The target is a YdeI/OmpD-associated family protein from bacteria, and the binder is a nanobody, with residues in both chains numbered sequentially.

Target sequence: MQAAKRLSKVPRYIQDALKKRPAARRQFESLAPSHRRRYVMWIDSTKRQETKVPRLEQALRLLTAGKQLGLK

Starting nanobody: QVQLVESGGGLVQAGGSLRLSCGASGTTLSGYITGWYRQASGKQRELVASIISEEYRIYADSVKGRFTISRDNAKNTVYLQMNSLKPEDTAVYYCKAVDLSSVVLRAYWGQGTQVTVSS

This is the structural model for those sequences.
């Protein structure tokens, strides 16, 4: 099973949140690799550290709602 | 019913310290993303610090090295230790908790506590 490998390239704070929210984790793991990468980049490549938390929260909401960050 | 109540705000001289507390009732915060936000007069509310997991914390660049967020799960309380305070830290400070286990990713806010740093 490749689930652990899919998460190993994701920053730890994002991994930790996904582990605590199984519905979002399942949706994230079902995404194609390029879509997973776009989610991670949108969260983690912000200029300010303080923006990462609201983006993480929004990503979790989109994943649980079955929506994509502009990819669906 | 979830409630967050902040305390510990007040007037302090520049260079001083304060410790803010956010007590939670109606839930257990260990499964939440918890954090402190602040809003200065005329500005947007901004993240100050967050505990995303037991081992991962994020700080705004402007407070890094001066502020420390912590959580005491036994007391169901999140703290913000603020050292080396500056007038620019003057704001209303809000506690926020996001329930990772809720169906809709419910977020809760406290009512805020004023911190005023004088020179």
């Amino acid at each position: 099973m490749q689930a652990a490998k899919r998460l190993s390239k994701v920053p730890r704070y994002i991994q930790d949140a996904l582990k605590k929210r199984p519905a979002a984790r399942r949706q994230f793991e079902s995404l194609a690799p390029s879509h997973r990468r776009r989610y991670v980049m949108w969260i983690d490549s912000t200029k300010r550290q303080e923006t990462k938390v609201p983006r993480l929260e929004q990503a979790l909401r989109l994943l649980t709602a079955g929506k994509q960050l502009g990819l669906k | 019913q979830v409630q967050l109540v902040e305390s510990g705000g007040g007037l302090v001289q520049a260079g001083g310290s304060l410790r803010l507390s956010c007590g939670a009732s109606g839930t257990t915060l260990s499964g939440y993303i918890t954090g402190w936000y602040r809003q200065a007069s005329g500005k947007q509310r901004e993240l100050v610090a967050s505990i995303i997991s037991e081992e991962y914390r994020i700080y705004a660049d402007s407070v890094k090295g001066r502020f420390t967020i912590s959580r005491d799960n036994a007391k169901n309380t999140v703290y913000l230790q603020m050292n080396s305070l500056k007038p620019e830290d003057t704001a209303v400070y809000y506690c926020k908790a996001v329930d990772l286990s809720s169906v809709v990713l419910r977020a809760y806010w406290g009512q805020g506590t004023q911190v005023t740093v004088s020179s």

Everything that follows about structure and binding was predicted by computation; none of it was measured at the bench.

## Variant 1: Tyr56 to Gly

The first change was made to the starting design, which served as the first template. Tyr56 sat in the second CDR loop of the nanobody, where its ring packed against Tyr13 of the target. Changing it to Gly removed the whole side chain.

The variant scored level with the template, so the template stayed as it was. Gly56 had no steady contact with the target. The likely reading is that the tyrosine's packing on Tyr13 had added little to the predicted binding.

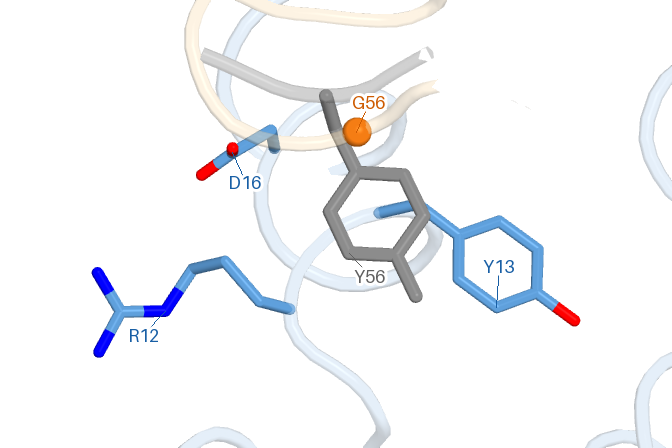
Tyr56 to Gly, with the old side chain in gray, the new residue in orange and target residues Arg12, Tyr13 and Asp16 in blue. Dashes in these pictures mark polar contacts in a single prediction; some don't hold up in repeat predictions, and the text doesn't count them.

## Variant 2: Ile52 to Ala

Ile52, also in the second CDR loop, packed on three target residues: Tyr13, Val53 and Leu56. Ala at this position kept the nonpolar character but cut the side chain short.

This one scored below the template, which was kept. Ala52 still packed on Tyr13, but its contacts with Val53 and Leu56 were gone. Ala was probably too small to fill the nonpolar space that Ile had occupied.

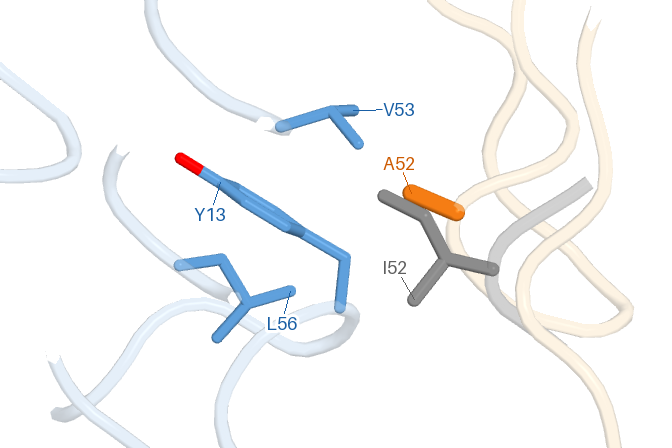
Ile52 to Ala, beside Tyr13, Val53 and Leu56 of the target.

## Variant 3: Tyr56 to Phe

Back at position 56, the template still carried Tyr, packed on the target's Tyr13. Phe kept the aromatic ring and dropped only the hydroxyl group.

The score came out level with the template, and nothing was carried forward. Phe56 packed on Tyr13 and also on Arg12. Since the hydroxyl had made no recorded contact with the target, it is reasonable that losing it cost nothing noticeable.

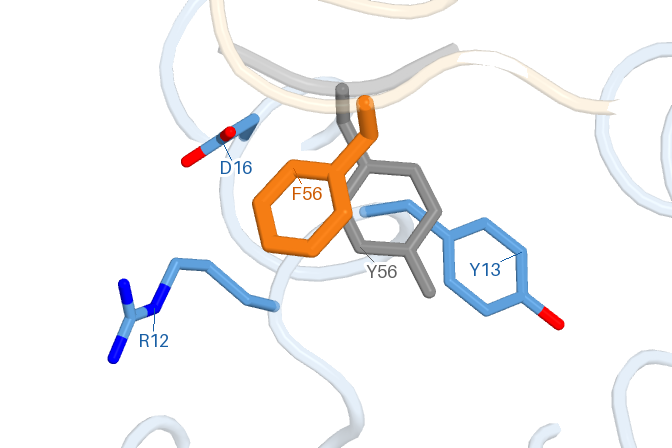
Tyr56 to Phe, with target residues Arg12, Tyr13 and Asp16.

## Variant 4: Ile33 to Tyr

Ile33 lay in the first CDR loop, only lightly in contact with the target's Val53, Leu56 and Glu57. Tyr was a much larger side chain, and it brought a polar hydroxyl with it.

The variant scored far below the template, which stayed in place. Tyr33 did pack on Leu56 and Glu57. Elsewhere, though, Ser50 of the nanobody lost its packing on Val53, and Ile52 lost its packing on both Val53 and Leu56. The bulk of Tyr probably disturbed neighbors that had been fitting well.

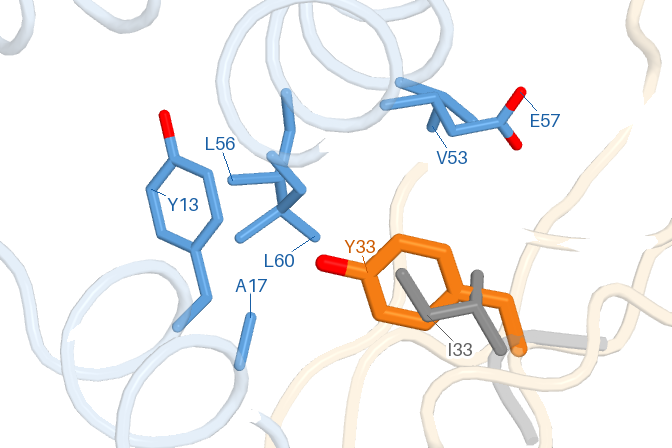
Ile33 to Tyr, with Tyr13, Ala17, Val53, Leu56, Glu57 and Leu60 of the target.

## Variant 5: Tyr56 to His

Position 56 came up again, with Tyr still packed on the target's Tyr13. His was a smaller ring, and a polar one, placed near the acidic Asp16 of the target.

It scored level with the template, so again no change was kept. His56 packed on Arg12 and Tyr13 and formed a hydrogen bond to Asp16. At the same time, the nanobody's Glu55 came close to Asp16, and both are negatively charged. That repulsion may have offset the new bond.

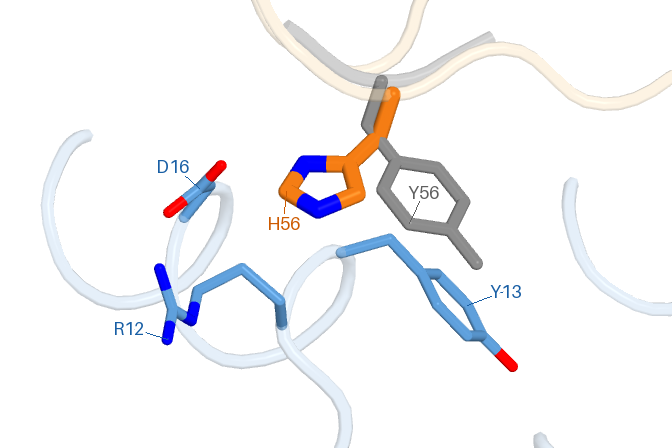
Tyr56 to His, near Arg12, Tyr13 and Asp16 of the target.

## Variant 6: Ser30 to Lys and Leu100 to Tyr

Two changes were made together here. Ser30, in the first CDR loop, gave a backbone hydrogen bond to the target's Lys20. Leu100, in the third, packed on Lys20 and gave a backbone hydrogen bond to Arg21. They became Lys and Tyr.

The pair scored below the template, and neither change was carried forward. Tyr100 kept the contacts of Leu100 and added packing on Ala17, while Val104 gained a backbone hydrogen bond to Arg61. Lys30, however, lost its backbone bond and had only slight contact with Lys20. Two positive charges facing each other may have been part of the problem, but the variant cannot separate the two changes.

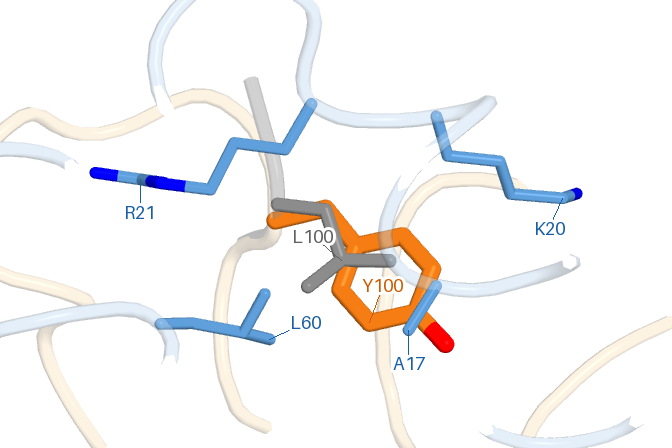
Leu100 to Tyr, with target residues Ala17, Lys20, Arg21 and Leu60.

## Variant 7: Leu105 to Met

Leu105, near the end of the third CDR loop, was one of the best-connected residues in the template. It packed on the target's Arg21, Glu57, Leu60 and Arg61, and its backbone made a hydrogen bond to Arg61. Met was a nonpolar replacement of similar size, but unbranched and more flexible.

The variant scored above the template and became the new one. Met105 made the same set of contacts as Leu105, so the contacts do not explain the gain. A flexible side chain might have settled more easily against this mixed surface, but that is only a possibility.

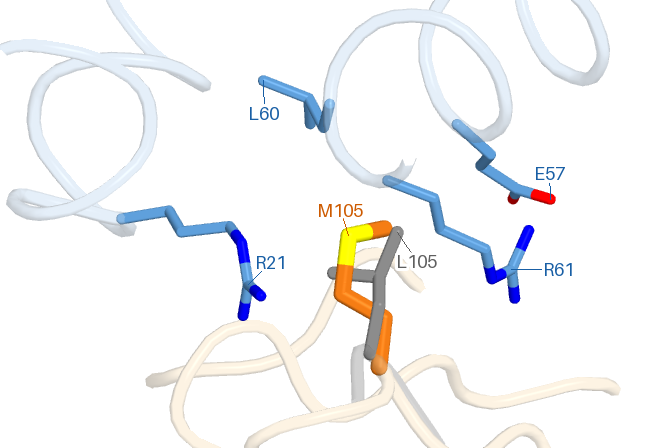
Leu105 to Met, against Arg21, Glu57, Leu60 and Arg61 of the target.

## Variant 8: Tyr56 to Thr

In the new template, which carried Met105, Tyr56 packed on both Arg12 and Tyr13 of the target. Thr replaced the large ring with a small, polar side chain.

This scored above the template, and Thr56 was carried forward alongside Met105. Thr56 packed on Tyr13 and made a hydrogen bond to Asp16, while the contact with Arg12 was lost. The bond may have helped, although His56 had formed one too, on the earlier template, without any gain. The contacts alone therefore do not settle why Thr did better.

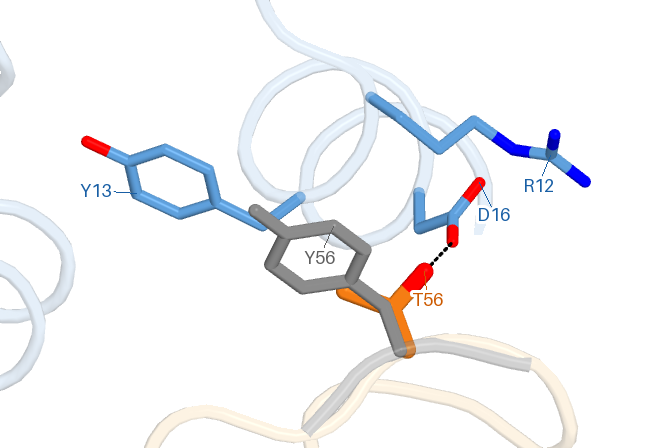
Tyr56 to Thr, with Arg12, Tyr13 and Asp16 of the target.

## Variant 9: Ser30 to Asp and Gly31 to Asn

These two changes sat side by side in the first CDR loop. Ser30 gave a backbone hydrogen bond to the target's Lys20, and Gly31 had no steady contact with the target. They became Asp and Asn.

The pair scored above the template, and both changes were kept, joining Met105 and Thr56. Asp30 held on to the backbone bond. The Asn31 side chain packed on Lys20 and made a hydrogen bond to that residue's backbone, and Val104 gained a backbone bond to Arg61. An acid and a polar amide suit the surroundings of a lysine, which may be why the pair did well, but their shares cannot be told apart.

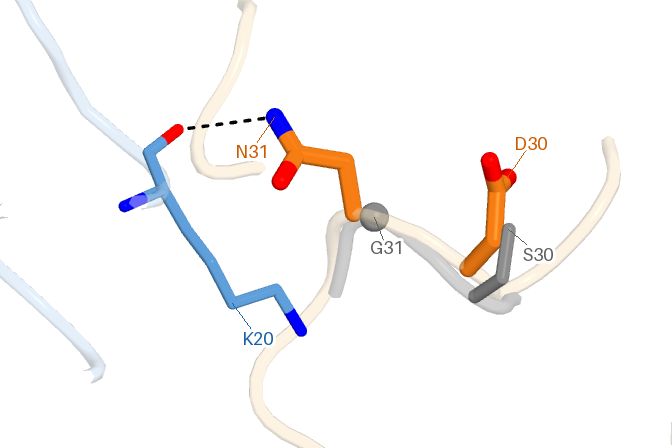
Ser30 to Asp and Gly31 to Asn, beside Lys20 of the target.

## Variant 10: Ile52 to Ala

The Ala change at position 52 was tried again, now on the improved template. There Ile52 packed on the target's Tyr13, Ala17, Val53 and Leu56, and its backbone made a hydrogen bond to Lys20.

It scored below the template once more, and Ile52 stayed. Ala52 packed only on Tyr13. Ile33 gained packing on Leu56, and Leu100 gained packing on Ala17, but Asn31 lost its contacts with Lys20, and Tyr32 lost its backbone bond to the same residue. As before, the smaller side chain probably left nonpolar space unfilled.

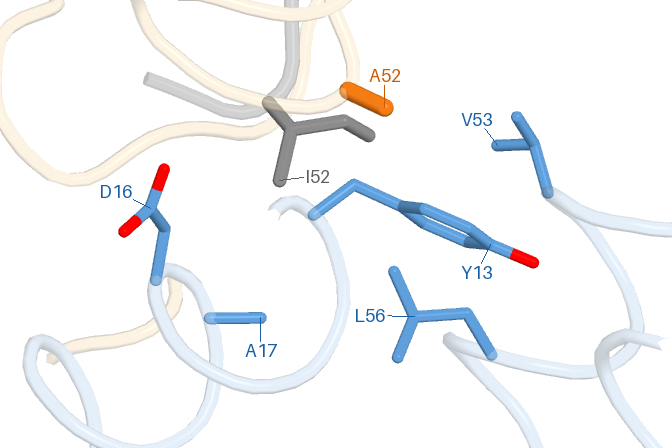
Ile52 to Ala, with Tyr13, Asp16, Ala17, Val53 and Leu56 of the target.

## Variant 11: Ser53 to His and Ser102 to Trp

Ser53, in the second CDR loop, packed on the target's Asp16 and made a hydrogen bond to it. Ser102, in the third loop, gave a backbone hydrogen bond to Arg21. The two became His and Trp, both much larger.

The pair scored far below the template, which was left unchanged. His53 packed on Asp16 and Lys20 but no longer made the hydrogen bond, while Trp102 kept its backbone bond. Asn31 and Tyr32 both lost their contacts with Lys20. The added bulk may have upset the fit, though which residue did the harm is unknown.

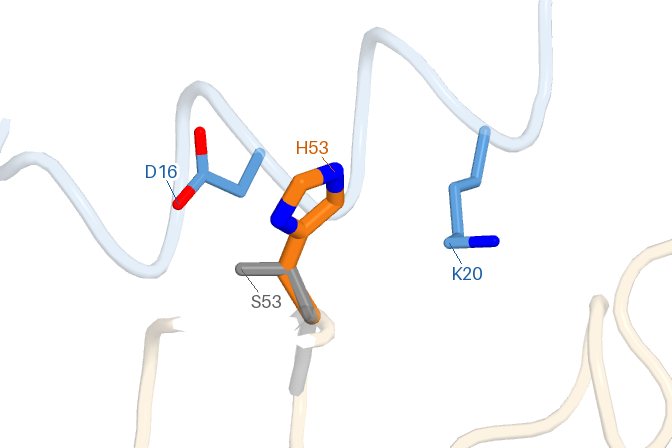
Ser53 to His, with Asp16 and Lys20 of the target.

## Variant 12: Tyr59 to Asn

Tyr59 was at the outer edge of the interface, at the end of the second CDR loop, with only a glancing contact to the target's Gln49. Asn was smaller, still polar, and no longer aromatic.

The result was level with the template, and Tyr59 was retained. Asn59 touched Gln49 just as lightly. A residue with so little contact probably had little to lose.

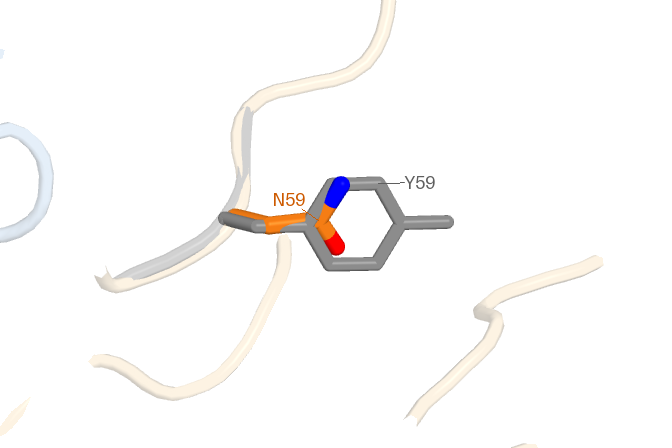
Tyr59 to Asn; no target residue is close enough to be drawn.

## Variant 13: Ile33 to Leu and Ser102 to Gly

In the template, Ile33 grazed the target's Val53, Leu56, Glu57 and Leu60, and Ser102 held Arg21 through its backbone. Leu was a close match for Ile, and Gly removed the serine side chain altogether.

Together they scored level with the template, and neither was adopted. Leu33 touched only Glu57, and lightly, while Gly102 kept the backbone bond. Val98 gained packing on Glu57. Against that, Ile52 lost its packing on Val53 and its backbone bond to Lys20, and Val104 lost its bond to Arg61. Leu probably passed because it is nonpolar and about the size of Ile, but the contacts do not explain why those losses went unpunished.

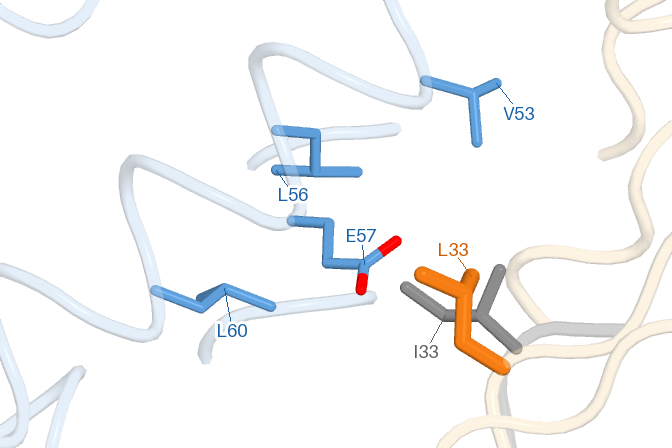
Ile33 to Leu, with Val53, Leu56, Glu57 and Leu60 of the target.

## Variant 14: Val103 to Pro

Val103, in the third CDR loop, met the target through a backbone hydrogen bond to Arg21. Pro at this position made the backbone more rigid.

The variant scored level with the template, which did not change. Pro103 kept the bond to Arg21, although Tyr32 and Ile52 lost their backbone bonds to Lys20. The preserved bond is a plausible reason that the change was tolerated.

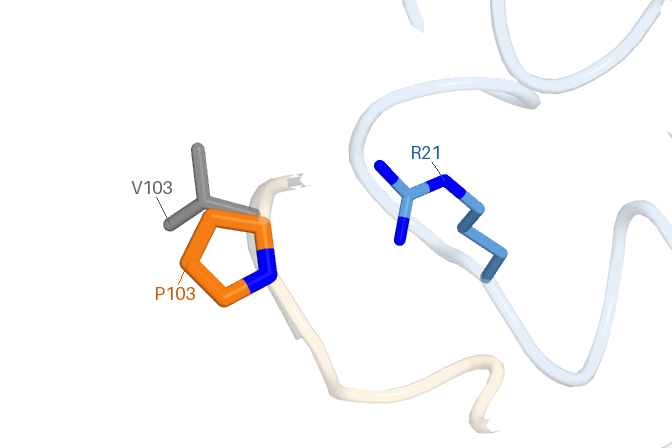
Val103 to Pro, beside Arg21 of the target.

## Variant 15: Thr56 to Gly and Tyr59 to Asn

Thr56 packed on the target's Tyr13 and made a hydrogen bond to Asp16, while Tyr59 only brushed Gln49. Here they became Gly and Asn in the same variant.

The score was level with the template, and Thr56 and Tyr59 stayed. Gly56 had only faint contact with Tyr13 and Asp16, and Asn59 again grazed Gln49. Asn31 and Tyr32 lost their contacts with Lys20, while Ile52 gained packing on Asp16 and Lys20, and Ile33 on Leu56. Those gains may have balanced the losses. In any case, the hydrogen bond from Thr56 did not look essential.

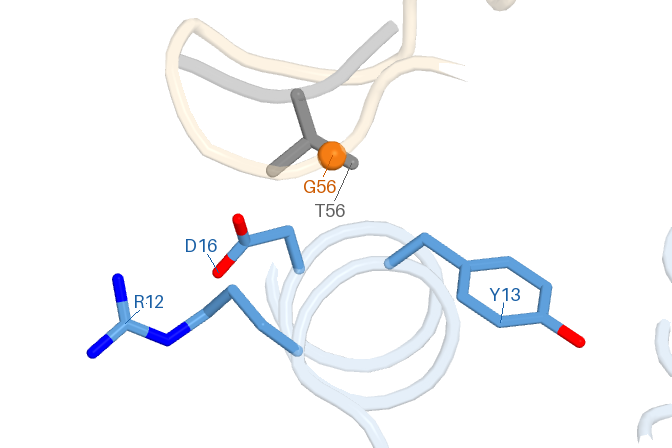
Thr56 to Gly, with Arg12, Tyr13 and Asp16 of the target.

## Variant 16: Asp99 to Lys and Ser101 to Gly

Both residues were in the third CDR loop, and both had only slight contact with the target's Arg21. The first change swapped a negative charge for a positive one; the second removed a small polar side chain.

The pair scored below the template and was not carried forward. Lys99 still lay near Arg21, Gly101 lightly touched Lys20 and Arg21, and Val104 lost its backbone bond to Arg61. Placing a positive charge beside Arg21 is a likely reason for the drop, though Gly101 may have contributed.

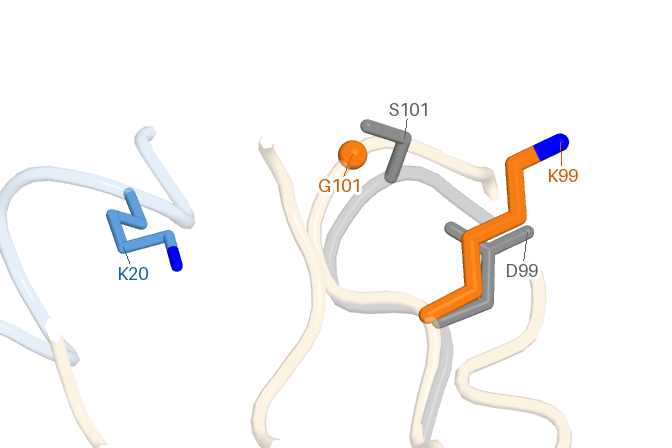
Asp99 to Lys and Ser101 to Gly, with Lys20 of the target.

## Variant 17: Tyr32 to Asp and Ser101 to Glu

Tyr32, in the first CDR loop, made a backbone hydrogen bond to the target's Lys20, and Ser101 lightly touched Arg21. Both became acidic, on a side of the interface where the target offered positive charges.

Even so, the variant scored below the template, which was kept. Asp32 held the backbone bond, and Glu101 touched Arg21 no more firmly than Ser had. Val98 gained packing on Glu57, but Asn31 lost its contacts with Lys20, and Asp61 lost its packing on Gln49. Losing the Asn31 contacts may account for part of the drop.

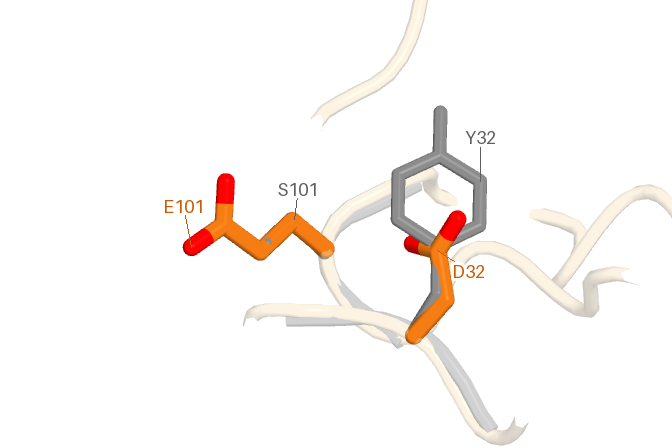
Tyr32 to Asp and Ser101 to Glu; no target residue is close enough to be drawn.

## Variant 18: Ile33 to Lys

Ile33 was still in the template, lightly touching the target's Val53, Leu56, Glu57 and Leu60. Lys put a long, positively charged side chain in its place.

The variant scored far below the template. The modelling did not settle on a reliable arrangement of the two proteins, so no new contacts can be described. A charge placed among mostly nonpolar neighbors is a likely cause, even with the acidic Glu57 nearby.

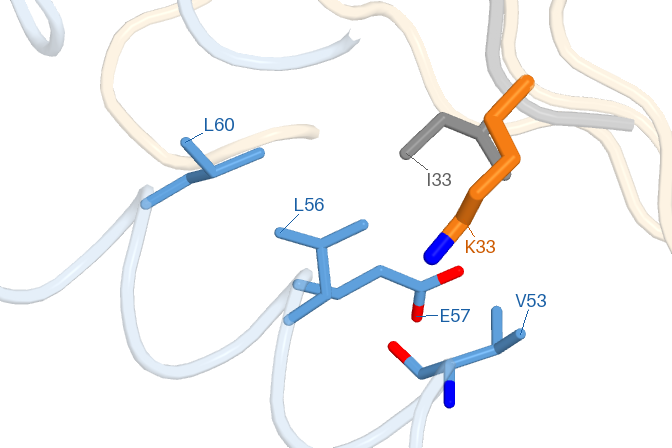
Ile33 to Lys, laid onto the earlier design's pose, with Val53, Leu56, Glu57 and Leu60 of the target.

## The best design

The overall best was the template from variant 9, carrying Ser30 to Asp, Gly31 to Asn, Tyr56 to Thr and Leu105 to Met. It scored far above the starting design, and its predicted interface was a confident one.

Final nanobody: QVQLVESGGGLVQAGGSLRLSCGASGTTLDNYITGWYRQASGKQRELVASIISEETRIYADSVKGRFTISRDNAKNTVYLQMNSLKPEDTAVYYCKAVDLSSVVMRAYWGQGTQVTVSS

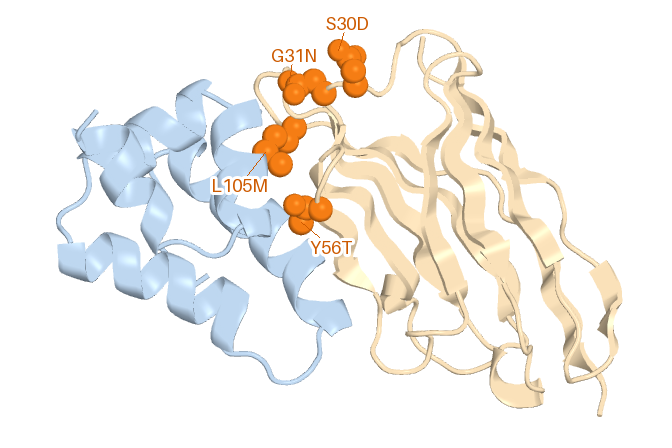
The whole final complex, with the target in pale blue, the binder in pale orange and the side chains that differ from the start as orange spheres.

## What this target wants from a binder

The predictions favored a nonpolar center. Position 52 needed a side chain with the bulk of Ile, since Ala scored lower on both templates. Position 33 called for something nonpolar and of moderate size: Ile worked, and Leu was tolerated alongside Gly102, but Tyr and Lys were both heavily penalized. At position 105, Met was preferred to Leu, for reasons the contacts did not show.

Around the target's Lys20, Asp30 and Asn31 did well as a pair, while Lys30 was part of a losing one. Near Arg21, the safer course was to keep Asp99 and avoid a positive charge. Adding acids was no sure remedy, as Asp32 with Glu101 showed. Ser53 was worth keeping for its hydrogen bond to Asp16, though His53 was only tested together with Trp102.

Other positions were forgiving. Position 56 accepted Gly, Phe or His in place of Tyr, and Thr did better, but the loss of Thr in a later pair cost nothing visible. Asn59 and Pro103 were also tolerated. Positions 102 and 103 met Arg21 through the backbone, so loop shape probably mattered more there than side chain. The salt bridge from the nanobody's Lys96 to Glu57 was present from start to finish, but no variant tested it.